Interviewer: The target is a thioredoxin domain-containing protein: MKNLSIALLLVLFAFTAKSQSADERGYIVKVGDQAPDNFELVLANGQKTSLKQLRGKVVILQFTASWCSVCRTEMPHLESDVWKAYQNKNVVLIGVDRDEPLAKVQKFHEDMKITYPLALDPGADIFGLFADKKSGVTRNVVIDQNGKIAYLTRLYDTNEFNQMLKAIDGLVKNPVAASE

The starting nanobody, numbered sequentially along its chain, is: EVQLVESGGGLVQAGGSLRLFCAASGFTFGDSAMAWLRQAPGKRREWVAYIIQGSIASYADSVRDRFTISRDNAKNTVSLQMNSLKPEDTAIYFCAAIEKPNLGKKIKIEDLDHWGQGTQVTVSS

Here is the predicted structure of the unmutated complex.
């Protein structure tokens, strides 16, 4: 009787604790979730868009910042292997720049010689919808045509980066139909 | 040689609709930013809408929710669907392009590399 009651309490506590925490890599979201989309993407070029407006496309959100050395290593590969490689395939890549003013984001775009857009994220409010604000940047979130998260990366690991490319390619070749 | 050819202009009553088309040739269309601008009598040329790679679109406040810019990369065309037209929409409408836009900063009219001849849209009251 006493041992069964203690076990039931431990199971309930473990279940509750699991549902309230970020994962080991600092992500709040997981593959299969509907991506948080109640925000506007304000681009450094003055344009505005949203994940809702981008339905029907594969969207990659790169969480980055100008001070991130690992991001700087990864960005040429995002440019060549995502943005340029899928330029006519309904794929959109947007870098979300954590908590930096417009002038810094524009200089970062120029310095990196990328052609894909960067978005502003004052206060890391967008970042904080996807990952714990105490955790670091260098993340890619692949979002399918219906707004569901299909793949997540952390830091620049070439094997994980290549798996992300396979996930993007799979979504392009076999588009997910509208859920309605 | 770069060419931008507009079509679809004309006379329409207020509340009506028109669809403008622009056929583009002579440059890599998929990398480009495509735009519609307009010039009303006695006014400066102004932005109407533009669209970049990935079909990310922007609109002037005066046309938001009434006009839709779209692109077809397979046909090298950009179009402007104009609904709920008002007399103040009367203008010459120009298709324009930037072959390789700098998406790190705001696009200015001075950055547009190529222009069409324009097509007249007249909205009667």
């Amino acid at each position: 009787m006493k041992n069964l009651s203690i076990a039931l309490l431990l199971v309930l506590f473990a279940f509750t604790a699991k549902s309230q925490s970020a994962d080991e890599r600092g992500y709040i979201v997981k593959v299969g979730d509907q991506a948080p989309d109640n925000f506007e993407l304000v681009l450094a070029n003055g344009q505005k868009t949203s994940l809702k407006q981008l339905r029907g496309k594969v969207v990659i959100l790169q969480f980055t910042a100008s001070w991130c050395s690992v991001c700087r290593t990864e960005m040429p590969h995002l440019e060549s292997d995502v943005w340029k490689a899928y330029q006519n395939k309904n794929v959109v890549l947007i870098g979300v720049d954590r908590d930096e003013p417009l002038a810094k984001v524009q200089k970062f775009h120029e310095d990196m010689k990328i052609t894909y857009p960067l978005a502003l994220d004052p206060g890391a409010d967008i970042f904080g919808l996807f990952a714990d604000k105490k955790s670091g940047v260098t993340r890619n979130v692949v979002i399918d045509q219906n707004g569901k998260i299909a793949y997540l990366t952390r830091l620049y690991d070439t094997n994980e980066f290549n798996q992300m490319l396979k996930a993007i390619d799979g979504l392009v070749k076999n588009p997910v139909a509208a859920s309605e | 040689e770069v060419q931008l050819v507009e079509s679809g202009g004309g006379l329409v009553q207020a509340g009506g609709s028109l669809r403008l088309f622009c056929a583009a040739s002579g440059f890599t269309f998929g990398d480009s930013a495509m735009a519609w601008l307009r010039q009303a009598p006695g006014k400066r040329r102004e932005w109407v809408a533009y669209i970049i790679q990935g079909s990310i679109a922007s609109y002037a406040d005066s046309v938001r929710d009434r006009f839709t810019i779209s692109r077809d990369n397979a046909k090298n065309t950009v179009s402007l669907q104009m609904n709920s037209l008002k007399p103040e929409d009367t203008a010459i409408y120009f298709c324009a392009a930037i072959e390789k836009p700098n998406l790190g900063k705001k696009i200015k009219i001075e950055d547009l590399d190529h222009w069409g001849q324009g097509t007249q849209v007249t909205v009667s009251s």

Designer: Every structure and binding outcome here comes from computation, and none is measured.

Interviewer: Evaluate Q53P with L103G in the nanobody: better binder, worse binder, or equivalent?

Designer: A far worse binder, by prediction. Binder Gln53 hydrogen-bonds to the backbone of target Trp83 and rests against Trp83 and Gln87, while proline keeps only the Gln87 contact. Binder Gly103 lacks leucine's packing against target Pro117, and neighbouring Gly104 loses its backbone hydrogen bond to target Gln106. Either substitution could be responsible.

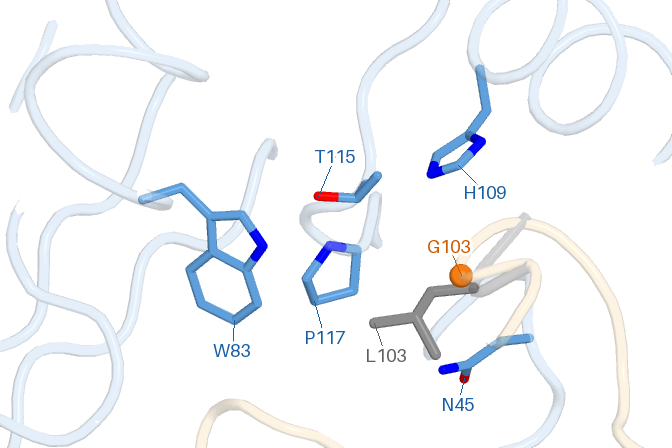
L103G is shown with the old side chain gray, the new residue orange, and target Asn45, Trp83, His109, Thr115 and Pro117 blue. Each close-up shows one of several predicted models, with close polar atoms joined by dashes; the text follows the consensus of the predictions, so the two can differ.

Interviewer: If you tried Y50H with L103T, what outcome would you anticipate?

Designer: Essentially no change in predicted binding, so the start remains the working design. Binder His50 lies against target Gln47, as tyrosine does. Binder Thr103 gives up target Pro117 but hydrogen-bonds to His109 and the backbone of Thr115, so polar contacts may compensate for lost hydrophobic packing.

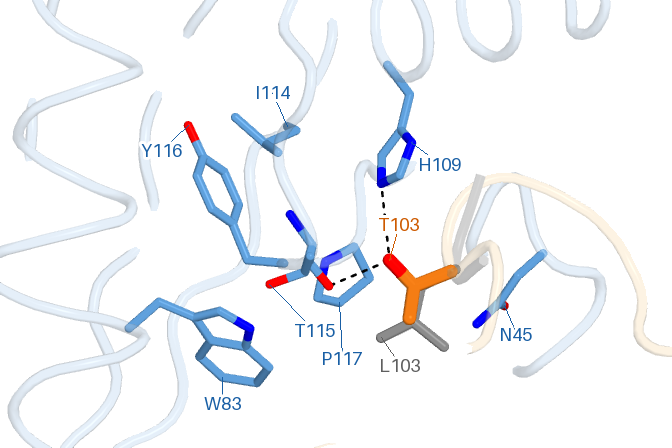
L103T is shown with target residues including His109, Thr115 and Pro117.

Interviewer: What is the expected binding outcome of Q53P alone?

Designer: Probably improved binding, and this becomes the working design. Proline loses the hydrogen bond to target Trp83 but still packs against it. The backbone of binder Gly30 gains a hydrogen bond to target Gln87, and binder Asn73 settles against target Asn88. Proline's ring may hold CDR2 in a favorable shape. This also points to L103G as the harmful part of the first candidate.

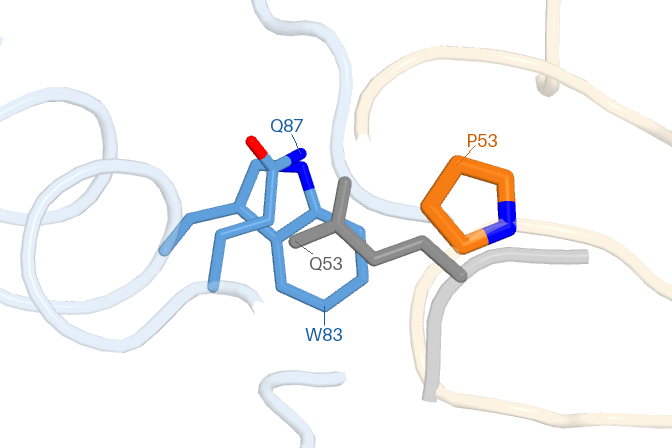
Q53P is shown beside target Trp83 and Gln87.

Interviewer: Characterise the binding outcome of P53L.

Designer: Greatly impaired binding is predicted. Leucine still touches target Trp83 and also reaches Val92, so the contacts don't explain the drop. Proline's compact shape or restricted backbone may matter more than added hydrophobic surface.

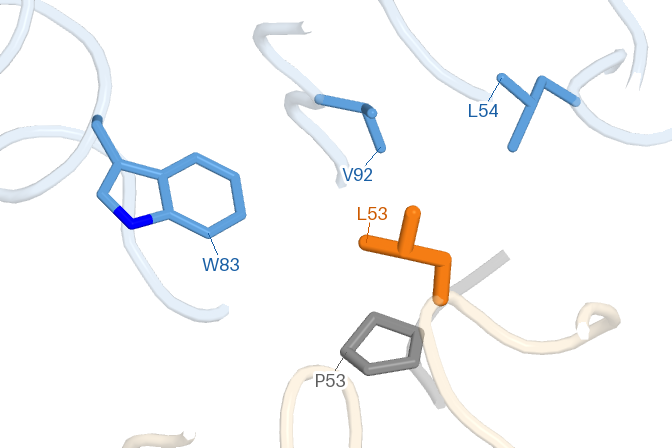
P53L is shown near target Leu54, Trp83 and Val92, with the old binder laid onto the new pose.

Interviewer: Does I107Y help or hurt?

Designer: It hurts predicted binding. Either residue at this CDR3 position only grazes target Asn45. Binder Leu103 even gains contact with target Tyr116, leaving no evident cause for the decline.

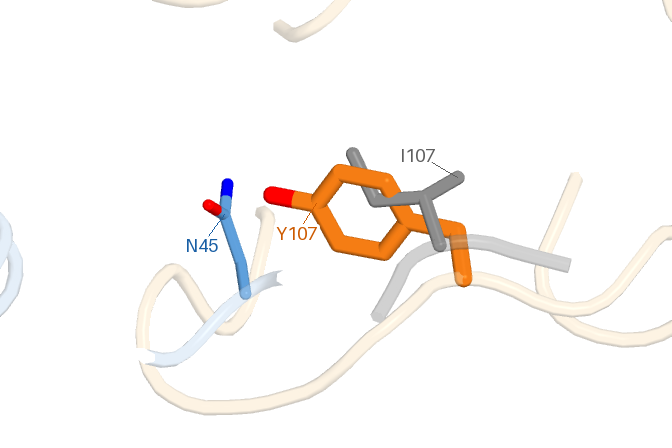
I107Y is shown near target Asn45.

Interviewer: Evaluate S58N: better, worse, or equivalent?

Designer: Far worse, as modelled. Ser58 in CDR2 hydrogen-bonds to target Gln47, whereas asparagine merely touches it. The bond from binder Gly30 to target Gln87 also disappears. Asparagine is polar too, but its longer side chain may put the bonding atoms out of position.

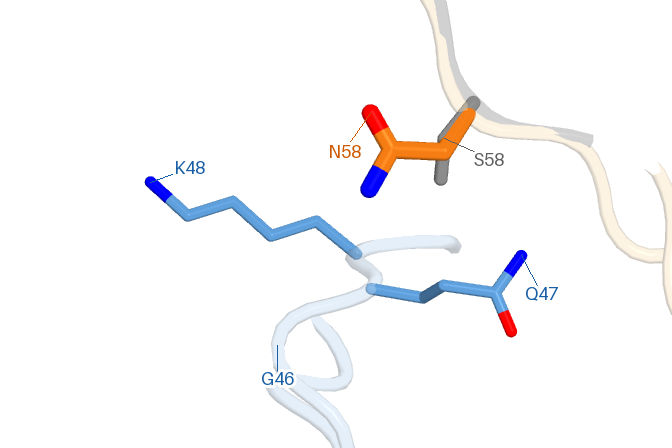
S58N is shown with target Gly46, Gln47 and Lys48.

Interviewer: If you tried S55G with I107F, what would you anticipate?

Designer: An improvement in predicted binding, and both join Pro53 in the working design. Ser55 in CDR2 brushes target Lys57, while glycine has no consistent contact. Binder Phe107, like isoleucine, hardly reaches target Asn45. The visible gain is that binder Ile56 now packs against target Gln47. Glycine's flexibility might let its neighbour settle, but neither substitution can be credited separately.

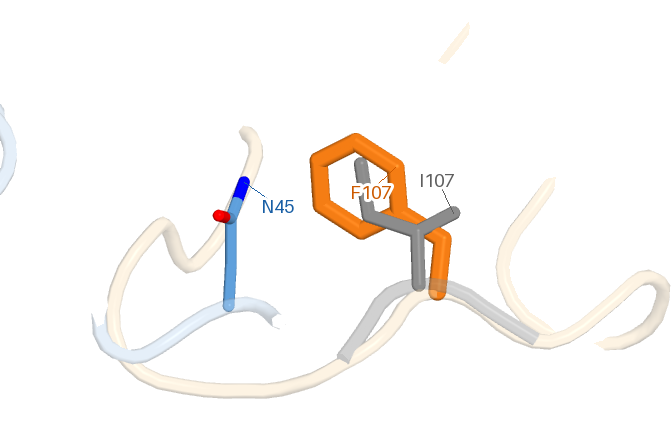
I107F is shown near target Asn45.

Interviewer: What is the expected outcome of P53V with I56K?

Designer: Probably greatly diminished binding, with no reliable placement on the target. In the working design, Pro53 meets target Trp83, while binder Ile56 packs against target Gln47 and Thr49 and bonds to Gln47 through its backbone. Losing the ring, putting a charge in a packed position, or both could be the cause.

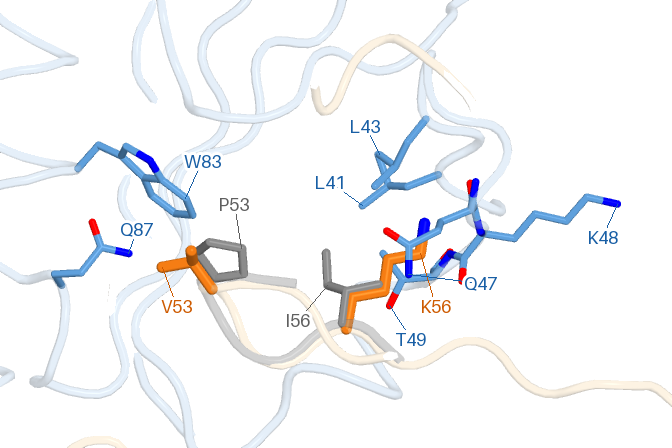
I56K and P53V are laid onto the earlier design's pose, near target residues including Leu43, Gln47, Thr49 and Trp83.

Interviewer: Characterise the outcome of G30P with Y50F.

Designer: Predicted binding is about unchanged, and neither is kept. Pro30 in CDR1 trades the backbone bond to target Gln87 for packing against Gln87 and Asn88, while binder Asp31 picks up a hydrogen bond to that glutamine. Binder Phe50 retains contact with target Gln47, though binder Ile56 loses its packing there. The tyrosine hydroxyl appears dispensable in this pairing.

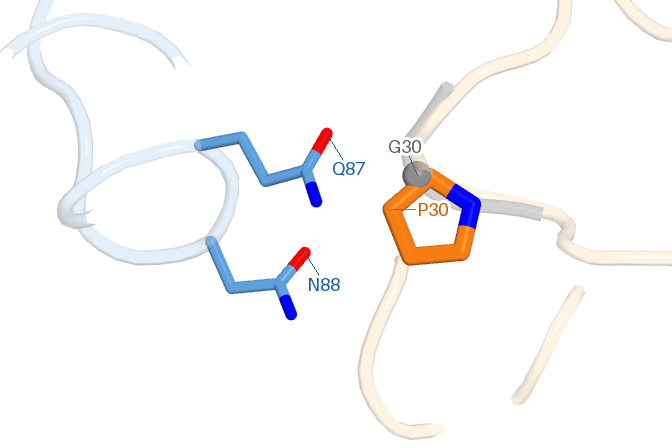
G30P is shown beside target Gln87 and Asn88.

Interviewer: Does I52P with S58K help or hurt?

Designer: It hurts badly in the prediction, which yields no trustworthy bound arrangement. Binder Ile52 and Ser58 both engage target Gln47, by packing and hydrogen bonding respectively. Proline may distort CDR2 and lysine may be too long for serine's place, but their effects can't be separated.

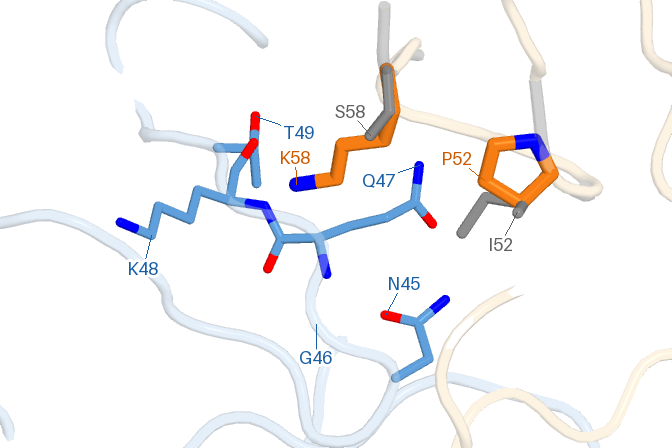
I52P and S58K are laid onto the earlier design's pose, beside target Asn45, Gly46, Gln47, Lys48 and Thr49.

Interviewer: Evaluate S58N now that Gly55 and Phe107 are present: better, worse, or equivalent?

Designer: A worse binder is predicted, though the drop is smaller than before. Asparagine again touches target Gln47 without serine's hydrogen bond. The same loss in two backgrounds suggests that this bond matters.

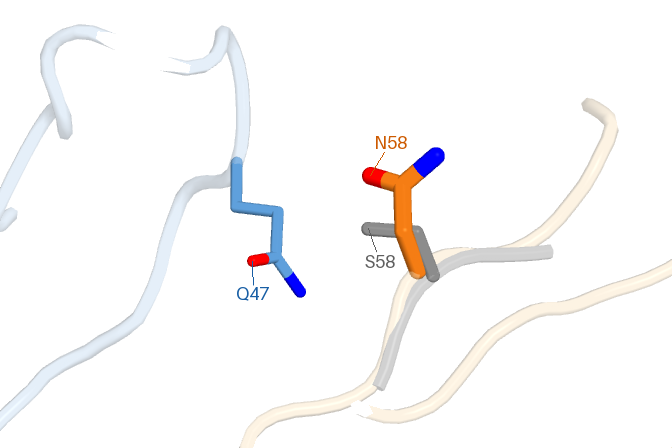
S58N is shown beside target Gln47.

Interviewer: If you tried G104L with K105Y, what would you anticipate?

Designer: A large decline in computed binding. In CDR3, Leu104 keeps the backbone bond to target Gln106 and packs against Gln106 and His109, while binder Tyr105 also leans on that glutamine, which lysine only skims. Binder Ile56 gains contact with target Val92 and Ile94, and binder Lys106 forms a backbone bond with target Asn45. These gains don't explain the result, although loop strain from replacing glycine is possible.

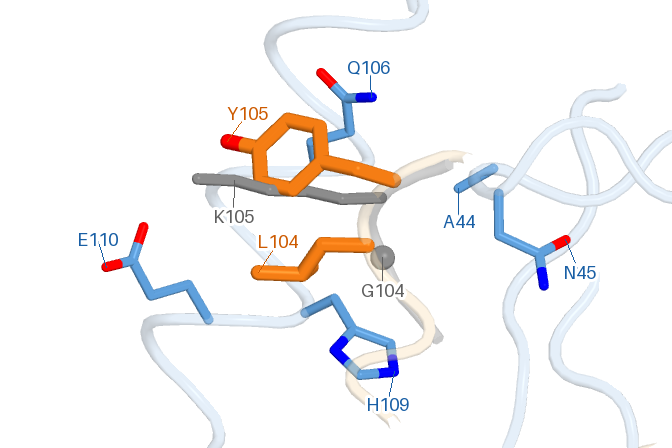
G104L and K105Y are shown with target Ala44, Asn45, Gln106, His109 and Glu110.

Interviewer: What is the expected binding outcome of K105D?

Designer: Probably diminished binding. Binder Lys105 makes only glancing contact with target Ala44, Asn45 and Gln106. Aspartate adds a hydrogen bond to target Gln106, and binder Lys106 gains contact with target Gly46. The contacts offer no reason for a loss, so perhaps reversing the charge costs more than the bond returns.

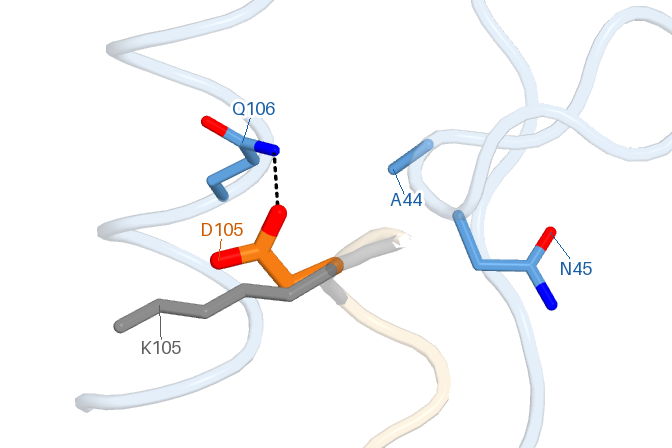
K105D is shown near target Ala44, Asn45 and Gln106.

Interviewer: Characterise the outcome of L103G with K106P.

Designer: Severely impaired binding is predicted. Binder Gly103 loses the packing against target Pro117, while binder Pro106 sits more closely against target Asn45 than lysine does. Binder Asn102 and Gly104 gain hydrogen bonds to target His109, but the bonds to target Gln87 and Gln106 vanish, as does the salt bridge from binder Asp31 to target Lys84. This fits a need for a side chain at binder position 103, though proline may contribute.

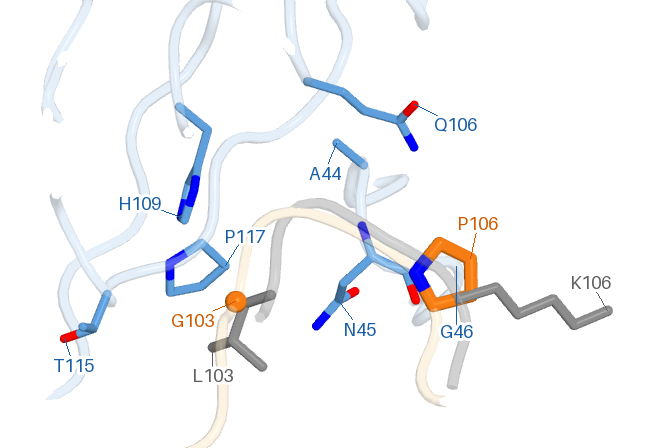
L103G and K106P are shown with target residues including Asn45, Gln106, His109 and Pro117.

Interviewer: Does P53F help or hurt?

Designer: It hurts greatly, as modelled. Phenylalanine keeps contact with target Trp83 and adds Gln87 and Asn88, and binder Asp31 gains a hydrogen bond to target Gln87. As with leucine, the contacts don't account for the loss, and I infer that a bulky hydrophobic group suits this spot poorly.

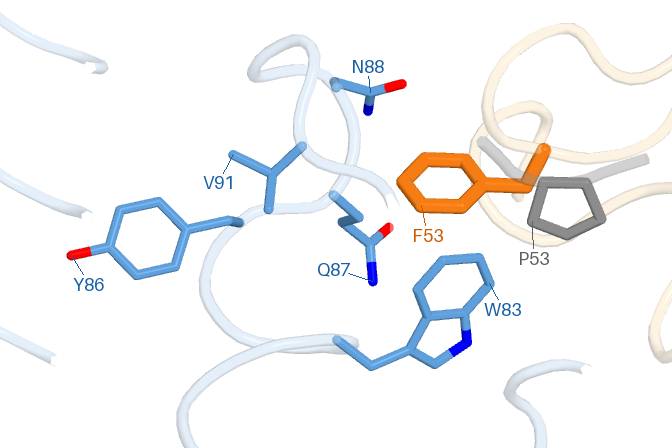
P53F is shown with target Trp83, Tyr86, Gln87, Asn88 and Val91.

Interviewer: Which design comes out best overall?

Designer: The one carrying Q53P, S55G and I107F, which has a confidently modelled interface and is predicted to bind far better than the start: EVQLVESGGGLVQAGGSLRLFCAASGFTFGDSAMAWLRQAPGKRREWVAYIIPGGIASYADSVRDRFTISRDNAKNTVSLQMNSLKPEDTAIYFCAAIEKPNLGKKFKIEDLDHWGQGTQVTVSS

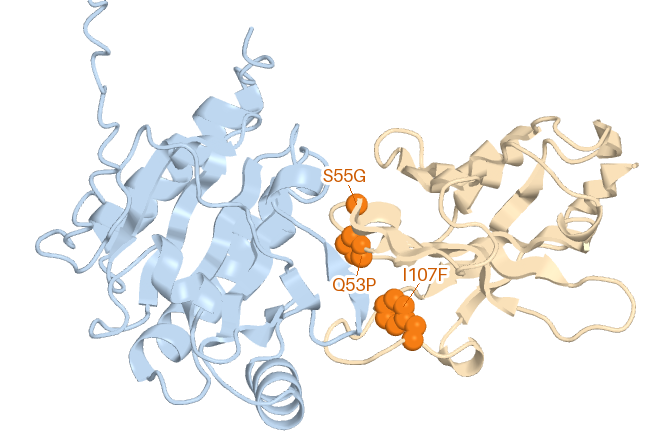
The final complex is shown with the target pale blue, the binder pale orange, and side chains that differ from the start as orange spheres.

Interviewer: What does this target want from a binder?

Designer: The predictions favor a CDR2 gathered around target Gln47. On the binder, that means an aromatic ring at 50, hydrophobic packing from Ile52 and Ile56, and a small hydrogen-bonding serine at 58. Histidine and phenylalanine each appear tolerated at 50 within a paired change. Compact proline is favored at binder 53, against target Trp83, and binder Gly55 and Phe107 are favored together despite little direct contact.

In CDR3, the predictions favor a side chain at 103, either leucine against target Pro117 or possibly a hydrogen-bonding threonine, with binder Gly104 bonding to target Gln106. Polar links complete the modelled interface, joining binder Gly30, Asp31 and framework Asn73 to target Gln87, Lys84 and Asn88 respectively.

In the binder, they disfavor leucine or phenylalanine at 53, asparagine at 58, glycine at 103, aspartate at 105 and tyrosine at 107. They also disfavor P53V with I56K, I52P with S58K, and G104L with K105Y, each judged only as a pair. Several candidates add contacts yet lose predicted binding, so preserving the fit around target Gln47 and Trp83 looks more useful than adding bulk.